# Fitting an antibody to a strand edge on a Clostridium glycosyltransferase

This site on a Clostridium glycosyltransferase mixes acidic side chains with hydrophobic patches around an exposed strand edge. A binder has to cover the nonpolar surface while supplying partners for the charges and backbone groups it shields from water.

The target, possibly a single domain of the enzyme: MNNIVFLHSSSELYGSDRSLLNLVKNLDKDKFNITVILPEDGPLVDKINRFDNVEVIINELAVLRRKNLSLSGMSQYFIMLIKSIKFINNLIKEKNIDIVYTNT

The starting antibody Fv: VH: EVQLVQSGPEVKKPGASIKVSCRASGYTFTTYAITWVRQAPGQGLEWMGWIRTGSGRTNSAQKFQGRVTMTTDTSTSTAYMEVRSLRSDDTAVYYCARAFFYYPTIGPLDYWGQGTLVTVSS VL: DIVMTQSPLSLPVTLGQPASISCRSSRGGPERKARRRLNWFQQRPGQSPRRLIHNASSRASGVPDRFSGSGSRTDFTLKISRVEAEDVGVYYCMQSLHYPATFGQGTKVEIK

This is the structural model for those sequences.
Amino acid sequence: MNNIVFLHSSSELYGSDRSLLNLVKNLDKDKFNITVILPEDGPLVDKINRFDNVEVIINELAVLRRKNLSLSGMSQYFIMLIKSIKFINNLIKEKNIDIVYTNT
Amino acid sequence: EVQLVQSGPEVKKPGASIKVSCRASGYTFTTYAITWVRQAPGQGLEWMGWIRTGSGRTNSAQKFQGRVTMTTDTSTSTAYMEVRSLRSDDTAVYYCARAFFYYPTIGPLDYWGQGTLVTVSS
Amino acid sequence: DIVMTQSPLSLPVTLGQPASISCRSSRGGPERKARRRLNWFQQRPGQSPRRLIHNASSRASGVPDRFSGSGSRTDFTLKISRVEAEDVGVYYCMQSLHYPATFGQGTKVEIK
């Protein structure tokens, strides 16, 4: 049994959201346990949470977005990046994750 | 190391309110939810509610809706739980605990505070 | 609300002997989700609860291998293969499959 985490930046039903949905739908449920980390609730959440082998975690820091290009904005971006890495590392240990997939 | 340190015990009269604090350390506070659970003397565990520390969104058990307010101060990595209009049957040890927010509820409560005894008596 | 029924509520055990605690949910769900959302906690006398088992069968860090969990859908079991003096306390199951999360009544394990 392989443990996969998907870090996904949106909970809508646009191109990349639908690509994730199709990927999750077509992964062999007998070979994969899937965790999807989404920044917020949305229509994607209900659709992927229906699969028995899928767990959804809502965490606003799972997706870093560059909001500011100023020097102070870059400093806060790097701080948030470090926090996101720590969160992901803790998750990998907690769930024995074999594969981390990121999709923007 | 992850720690949740709660405020000390308190004695209150019926009708008063209580605000229990839970200071988190050893992890990024805004990446986990905080759950509140209480235990009346000699009784089992009773789930009260949760707060998503990143967004401030909350949910409480229907029994406590209207009487319980949960908040956070992200600058001090501290969660707060306030119970208003205290009754004698609110006498309990109140715990905070950390969990991931697994849609639509919470995940395992992996770290617990030491508990805060609140005694409500006239 | 989902009722979690533990059996027995009181469990006196001889040191070195096995102990078994049952937890039954009033409402089930898909097998894998039900297992992922079932947790066990241990509360030693005078202490806070601590996580013992998550995902129905996965031991938390620092939990001895004499503790094991099993079960699916609505029926779950916690076993202690050889009870030690430090295992005295109250054991709770918790479901978080359905809103709101709920605890079992607790099972008091004590040495006879």
């Amino acid at each position: 049994m392989n443990n996969i985490v998907f870090l996904h930046s949106s909970s809508e039903l646009y191109g990349s959201d639908r690509s994730l949905l199709n990927l999750v739908k077509n992964l062999d449920k007998d070979k994969f346990n899937i965790t999807v980390i989404l920044p917020e609730d949305g229509p994607l959440v209900d659709k992927i949470n229906r699969f028995d082998n899928v767990e959804v975690i809502i965490n606003e820091l799972a997706v870093l977005r560059r909001k500011n290009l100023s020097l102070s904005g870059m400093s806060q971006y790097f701080i948030m990046l470090i926090k996101s890495i720590k969160f992901i590392n803790n998750l990998i240990k907690e769930k024995n994750i074999d594969i981390v997939y990121t999709n923007t | 190391e992850v720690q949740l340190v709660q405020s000390g015990p308190e004695v209150k009269k019926p009708g008063a309110s209580i605000k229990v604090s839970c200071r988190a350390s050893g992890y990024t506070f805004t990446t986990y939810a905080i759950t509140w659970v209480r235990q009346a003397p000699g009784q089992g565990l009773e789930w009260m509610g949760w707060i998503r520390t990143g967004s401030g969104r909350t949910n409480s058990a229907q029994k406590f809706q209207g009487r319980v307010t949960m908040t956070t101060d992200t600058s001090t990595s501290t969660a707060y739980m306030e119970v208003r209009s205290l009754r004698s049957d609110d006498t309990a040890v109140y715990y905070c605990a950390r969990a991931f927010f697994y849609y639509p509820t919470i995940g395992p409560l992996d770290y617990w505070g030491q508990g805060t005894l609140v005694t409500v008596s006239s | 609300d989902i009722v979690m029924t533990q059996s027995p509520l009181s469990l006196p055990v001889t040191l070195g002997q096995p102990a078994s605690i049952s937890c039954r949910s009033s409402r089930g769900g898909p097998e894998r989700k039900a297992r992922r959302r079932l947790n066990w906690f241990q509360q030693r006398p005078g202490q806070s609860p601590r996580r013992l088992i998550h995902n129905a069968s996965s031991r938390a860090s620092g939990v001895p291998d004499r503790f094991s969990g099993s079960g699916s859908r609505t029926d779950f079991t916690l076993k202690i293969s050889r009870v030690e003096a430090e295992d005295v306390g109250v054991y709770y199951c918790m479901q978080s499959l359905h809103y709101p999360a709920t605890f079992g009544q607790g099972t008091k394990v004590e040495i006879k």

All structures here were computed rather than measured, and every verdict on binding is a prediction drawn from a modelled interface score. Numbering runs sequentially along each chain, not by an antibody convention. Antibody residues are marked heavy or light; all others belong to the target. Each step mutated the reference, the best design up to that point, and was compared with it.

## CDR-L1 and CDR-H3 along the strand

Step 1, light K33->Y/R36->H, was expected to reduce affinity. Light K33 had hydrogen-bonded to N49 and the V54 backbone, while light R36 reached the D52 and V54 backbone and formed a salt bridge with E55. The variant could not be placed reliably, so its contacts were unknown, but it had less positive charge to offer an acidic surface.

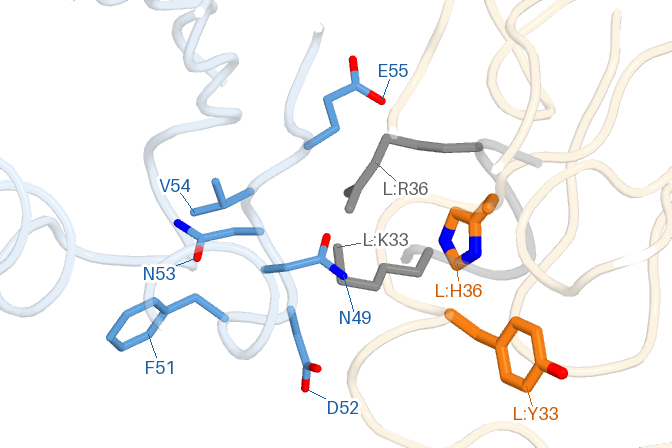
Light K33->Y/R36->H is shown near target N49, D52, V54 and E55, with old side chains gray, new ones orange and target residues blue. Dashes in these pictures mark polar contacts in a single prediction; only those that persist from model to model count as bonds in the text.

With heavy Y102->H/light K33->E in step 2, the modelled interaction got weaker. Heavy Y102 had rested against E55 and I57. Again no dependable pose emerged. A glutamate at light 33 cannot donate the lysine's side-chain hydrogen bonds and might repel D52, though either mutation could have been responsible.

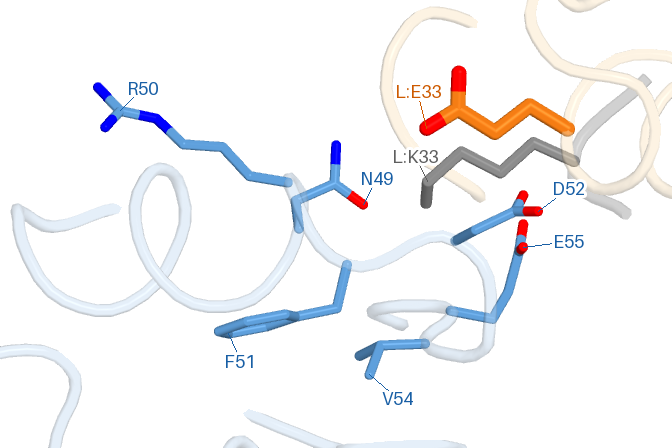
Light K33->E, overlaid on the earlier design's pose, appears beside target N49, D52 and V54.

Step 3 combined heavy Y103->D/light R32->K and was inferior by the score. Heavy Y103 had covered D41, V45 and V56 and hydrogen-bonded to D46; light R32 had bonded to N33 and the K29 and F32 backbone. The binding mode became uncertain, plausibly because aspartate brought negative charge near acids while lysine offered fewer donors than arginine.

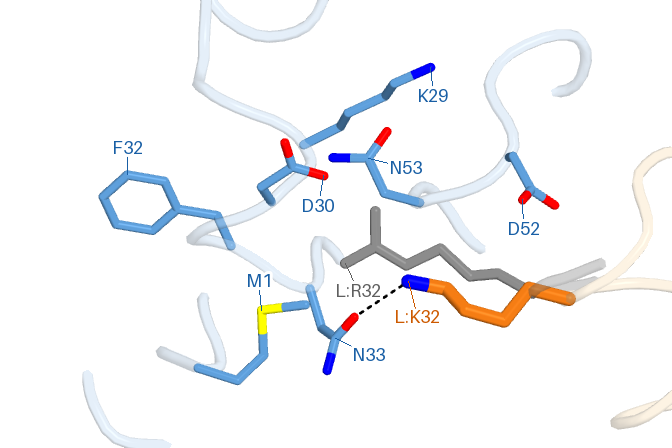
Light R32->K is shown with target K29, F32, N33 and D52.

## The CDR-H3 core and the surroundings of E55

Heavy F100->L, in step 4, was predicted to improve binding greatly and became the reference. The phenylalanine had touched the helix residues F87 and L91, whereas leucine kept only F87. That loss did not explain the gain; perhaps the smaller hydrophobic side chain let the loop settle more comfortably.

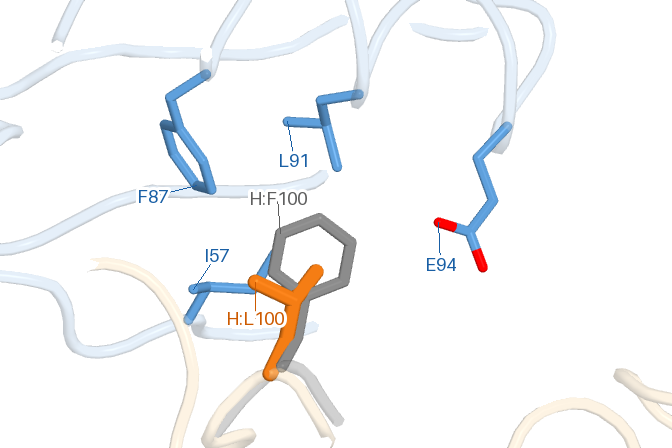
Heavy F100->L faces target I57, F87 and L91.

Step 5, heavy F101->Y/light R37->K, left predicted affinity essentially unchanged and was not kept. Tyrosine preserved both the packing and the backbone hydrogen bond with I58, and lysine maintained the salt bridge to E55. Heavy R57 also picked up D41, without evident benefit.

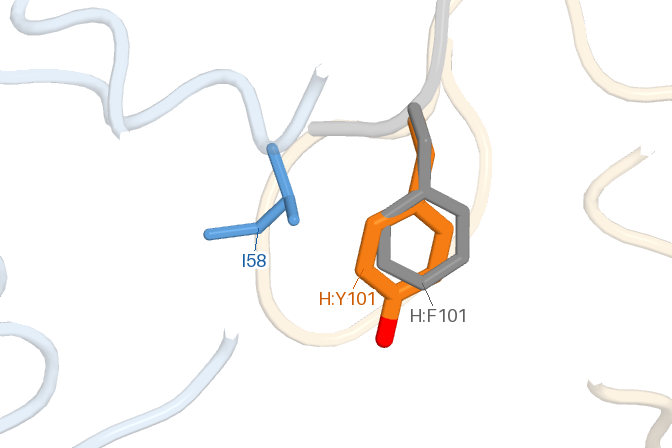
Heavy F101->Y lies beside target I58.

Light R36->A/R37->M scored level with the reference in step 6 and was set aside. Both salt bridges to E55 vanished, as did the bond to the D52 backbone, and heavy T31 left F87. Meanwhile heavy R52 and R57 paired with D41, and heavy T30 bonded to E60. Either these gains compensated or the original bridges had contributed little.

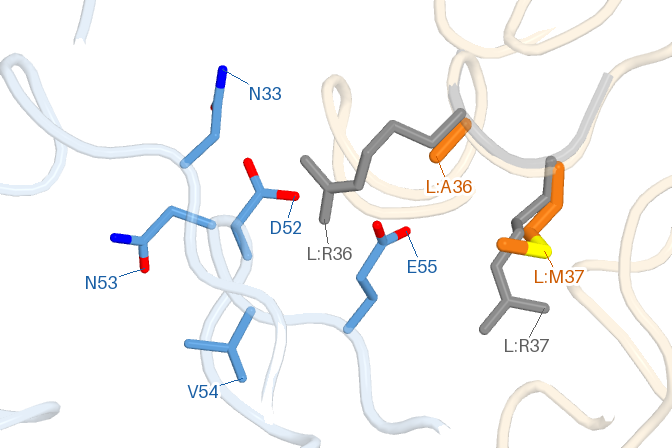
Light R36->A/R37->M is shown near target D52 and E55.

Step 7 tested heavy F101->Y alone, and the modelled interaction held steady, so the reference stayed. The I58 contacts persisted, and heavy R52 gained a salt bridge to D41. The added hydroxyl seemed incidental at a position working through its ring and backbone.

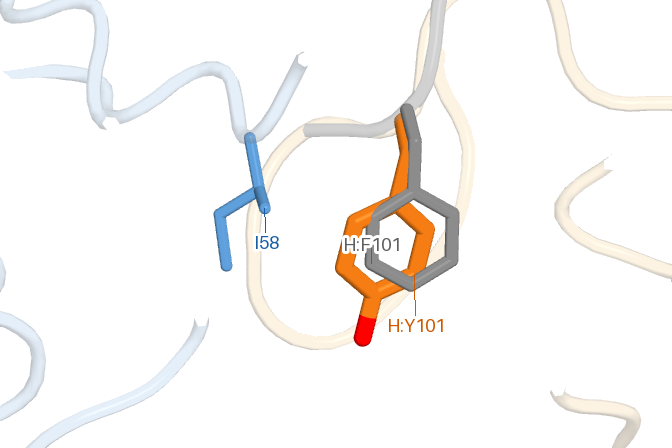
Heavy F101->Y is drawn against target I58.

In step 8, heavy Y102->W/light E31->G was predicted to impair binding. Tryptophan still touched I57 and K95 but lost the tyrosine's contact with E55 and hydrogen bond to K95. Light E31 had only grazed D52, yet with glycine there, neighbouring light R32 lost its bonds to the F32 backbone and D52. A bulkier ring, a looser CDR-L1 or both may have been at fault.

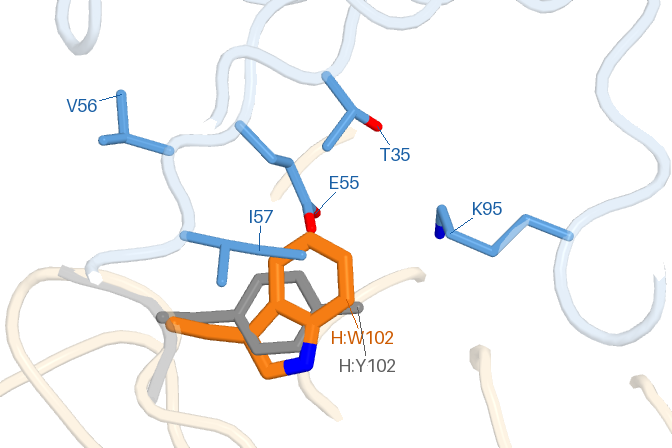
Heavy Y102->W sits among target E55, I57 and K95.

Light R36->H by itself, step 9, made no appreciable difference to the score and was not adopted. Histidine lay against E55 and hydrogen-bonded to it, replacing the salt bridge and giving up the D52 backbone. As in step 6, arginine looked dispensable here.

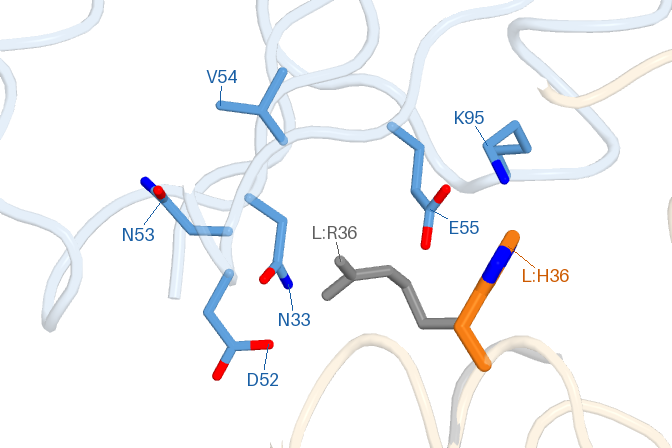
Light R36->H is shown with target D52, V54 and E55.

## CDR-H1 and CDR-H3 against the helices

Step 10, heavy T31->D/light S58->N, was neutral for predicted binding and left the reference in place. Aspartate still touched F87 and hydrogen-bonded to N59, but no longer reached L61. Light 58 had no lasting target contact in either form.

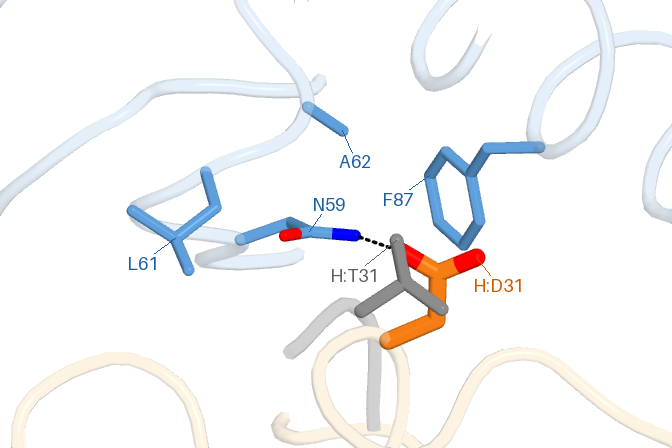
Heavy T31->D appears near target N59, L61 and F87.

The modelled interaction got much weaker with heavy L100->E in step 11. Leucine had leaned on F87, and the variant had no reliable pose. The likely cause was the cost of stripping water from a carboxylate in a hydrophobic patch.

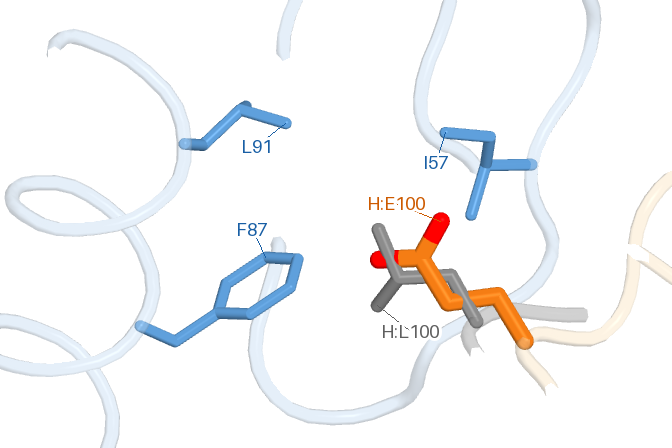
Heavy L100->E is shown by target I57, F87 and L91.

Heavy Y103->D alone, in step 12, was expected to reduce affinity sharply. Tyrosine had covered V45, N49 and V56, bonding to D46 and the V56 backbone. No convincing complex was obtained, but this step isolated the aspartate, which probably covered the valines poorly and repelled D41 and D46.

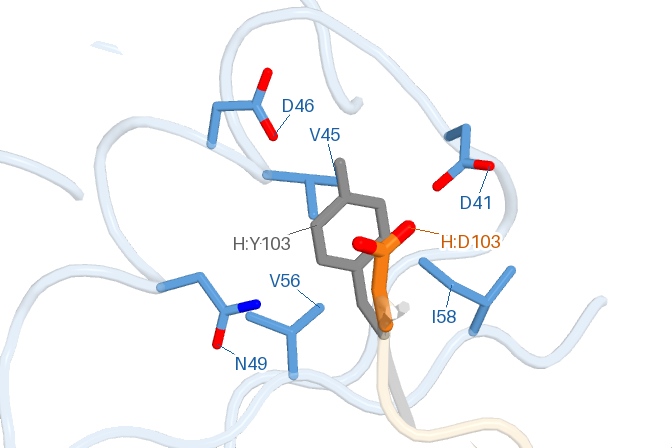
Heavy Y103->D is shown among target D41, V45, D46 and V56.

Step 13 paired heavy S55->N/Y103->E and came out inferior by the score. Glutamate kept the V56 backbone bond and touched V45 and I58, but lost D46 and put its charge close to D41, supporting the idea of repulsion. Heavy 55 lost a marginal contact with E60, and heavy T31 again left F87.

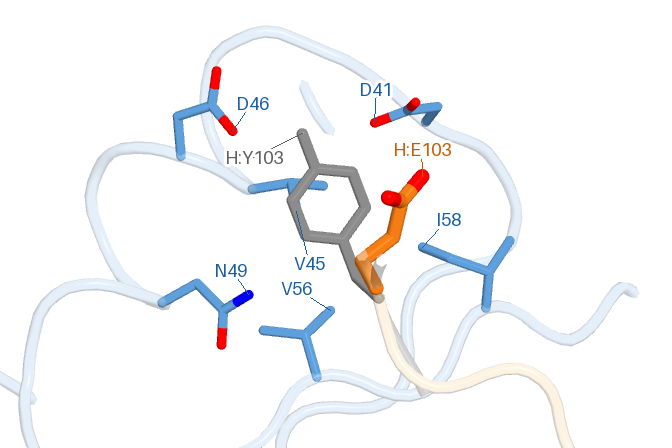
Heavy Y103->E is drawn with target D41, V45, V56 and I58.

Step 14, heavy T31->H/Y103->P, was expected to enhance affinity, and both mutations were carried forward. Histidine lay against N59, K83 and F87. Proline, lacking a backbone NH, gave up the V56 hydrogen bond along with the one to D46, but nestled against V45, V56 and I58 and bonded to N49 through its backbone. Heavy Y32 also reached F87, and heavy R52 and R57 paired with D41. Neither mutation could be credited alone, but position 103 evidently did not require an aromatic ring.

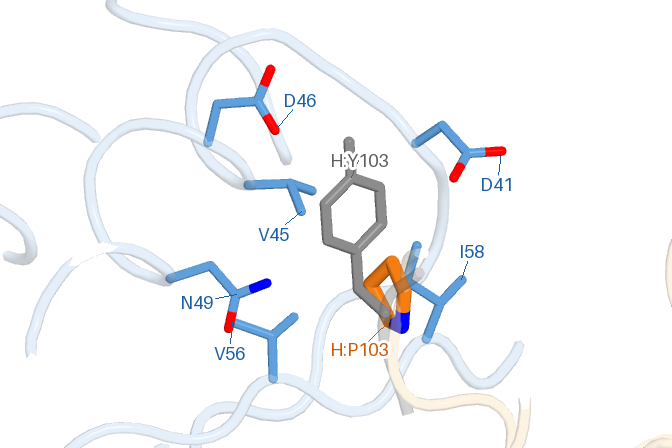
Heavy Y103->P sits by target V45, N49, V56 and I58.

## The loops flanking the strand

Light R32->H, in step 15, was predicted to impair binding severely. Histidine retained the D52 contacts but lost N33, N53 and the K29 and F32 backbone, and heavy R57 parted from D41. Arginine's length and spread of hydrogen-bond donors seemed necessary to span this loop region.

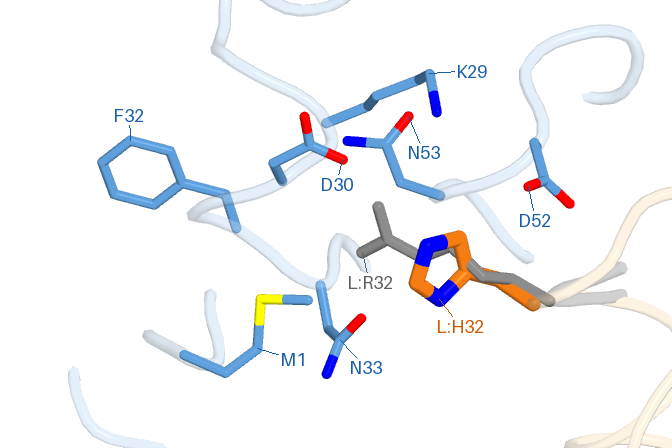
Light R32->H is shown near target K29, F32, N33 and D52.

Step 16, heavy T28->Y/S55->N, tied with the reference by the score and was dropped. Tyrosine extended the K83 contact to K86, while heavy 55 slipped away from E60. Heavy R57 lost D41 and heavy L100 lost I57, possibly offsetting the extra packing.

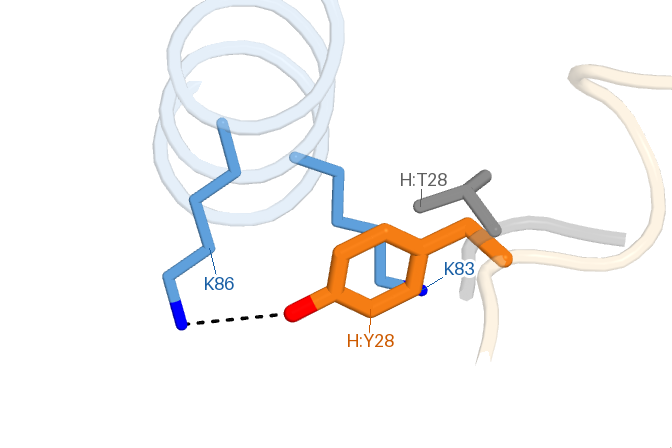
Heavy T28->Y lies alongside target K83 and K86.

Heavy P103->L/light R32->K weakened the modelled interaction in step 17. Leucine restored the V56 backbone bond but lost the N49 bond and pressed against D41, whose salt bridges to heavy R52 and R57 disappeared. Lysine preserved the arginine's contacts except for the F32 backbone. Either change could have accounted for the decline.

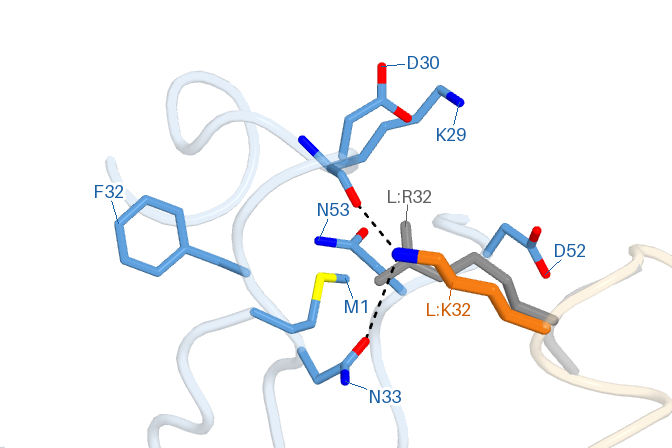
Light R32->K is drawn beside target K29, F32, N33 and D52.

Step 18, heavy G54->A/light R36->H, was superior by the score and became the reference. Glycine had scarcely reached E60, whereas alanine rested against both E60 and L61. Light H36 again hydrogen-bonded to E55, which gained a salt bridge from light K33, while heavy H31 lost its packing on N59. The neutral result of step 9 hinted that alanine mattered more, but the background had changed and alanine was never tested alone.

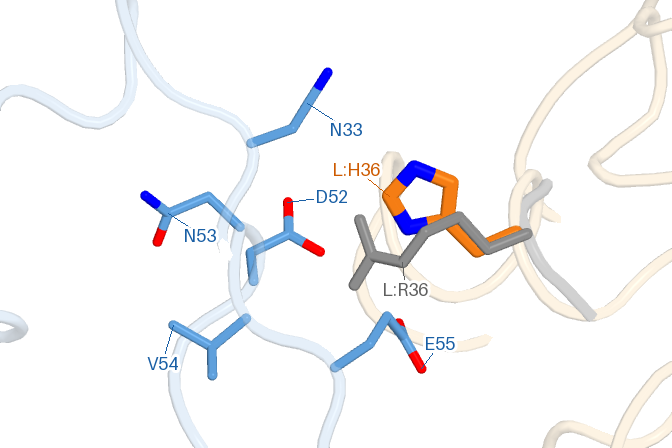
Light R36->H appears next to target D52, V54 and E55.

## The interface as a whole

The best design came from step 18 and carried heavy T31->H/G54->A/F100->L/Y103->P and light R36->H. Its interface was modelled with confidence, and it was predicted to bind far better than the starting antibody.

Its sequence: VH: EVQLVQSGPEVKKPGASIKVSCRASGYTFTHYAITWVRQAPGQGLEWMGWIRTASGRTNSAQKFQGRVTMTTDTSTSTAYMEVRSLRSDDTAVYYCARALFYPPTIGPLDYWGQGTLVTVSS VL: DIVMTQSPLSLPVTLGQPASISCRSSRGGPERKARHRLNWFQQRPGQSPRRLIHNASSRASGVPDRFSGSGSRTDFTLKISRVEAEDVGVYYCMQSLHYPATFGQGTKVEIK

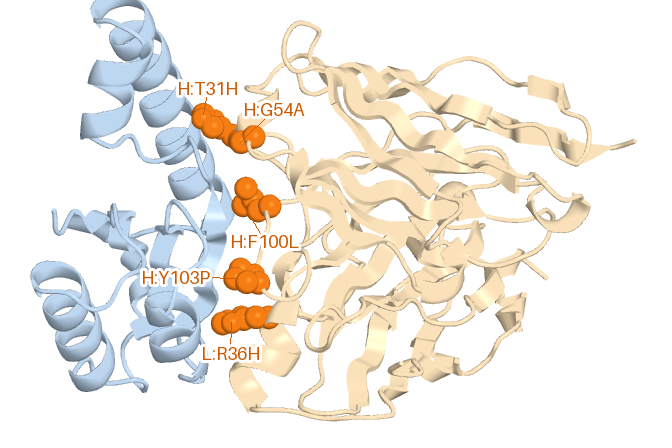
The final complex is shown with the target pale blue, the binder pale orange and side chains that differ from the start as orange spheres.

The predictions favor a largely hydrophobic CDR-H3 along the strand: leucine at heavy 100 against I57 and F87, phenylalanine or tyrosine at heavy 101 pairing with the I58 backbone, tyrosine at heavy 102 near K95, and proline at heavy 103 over V45, V56 and I58. Histidine at heavy 31 and alanine at heavy 54 extended the packing around F87 and L61, though each arrived with a second mutation.

Around that core, the models favor long, basic side chains: arginine at light 32 for N33 and the K29 and F32 backbone, and probably lysine at light 33 for N49 and V54. Heavy R52 and R57 supplied partners for D41, while light 36 and 37 tolerated uncharged replacements. The clearest things to avoid, by these predictions, are acids at heavy 100 or 103 and a shorter side chain such as histidine at light 32.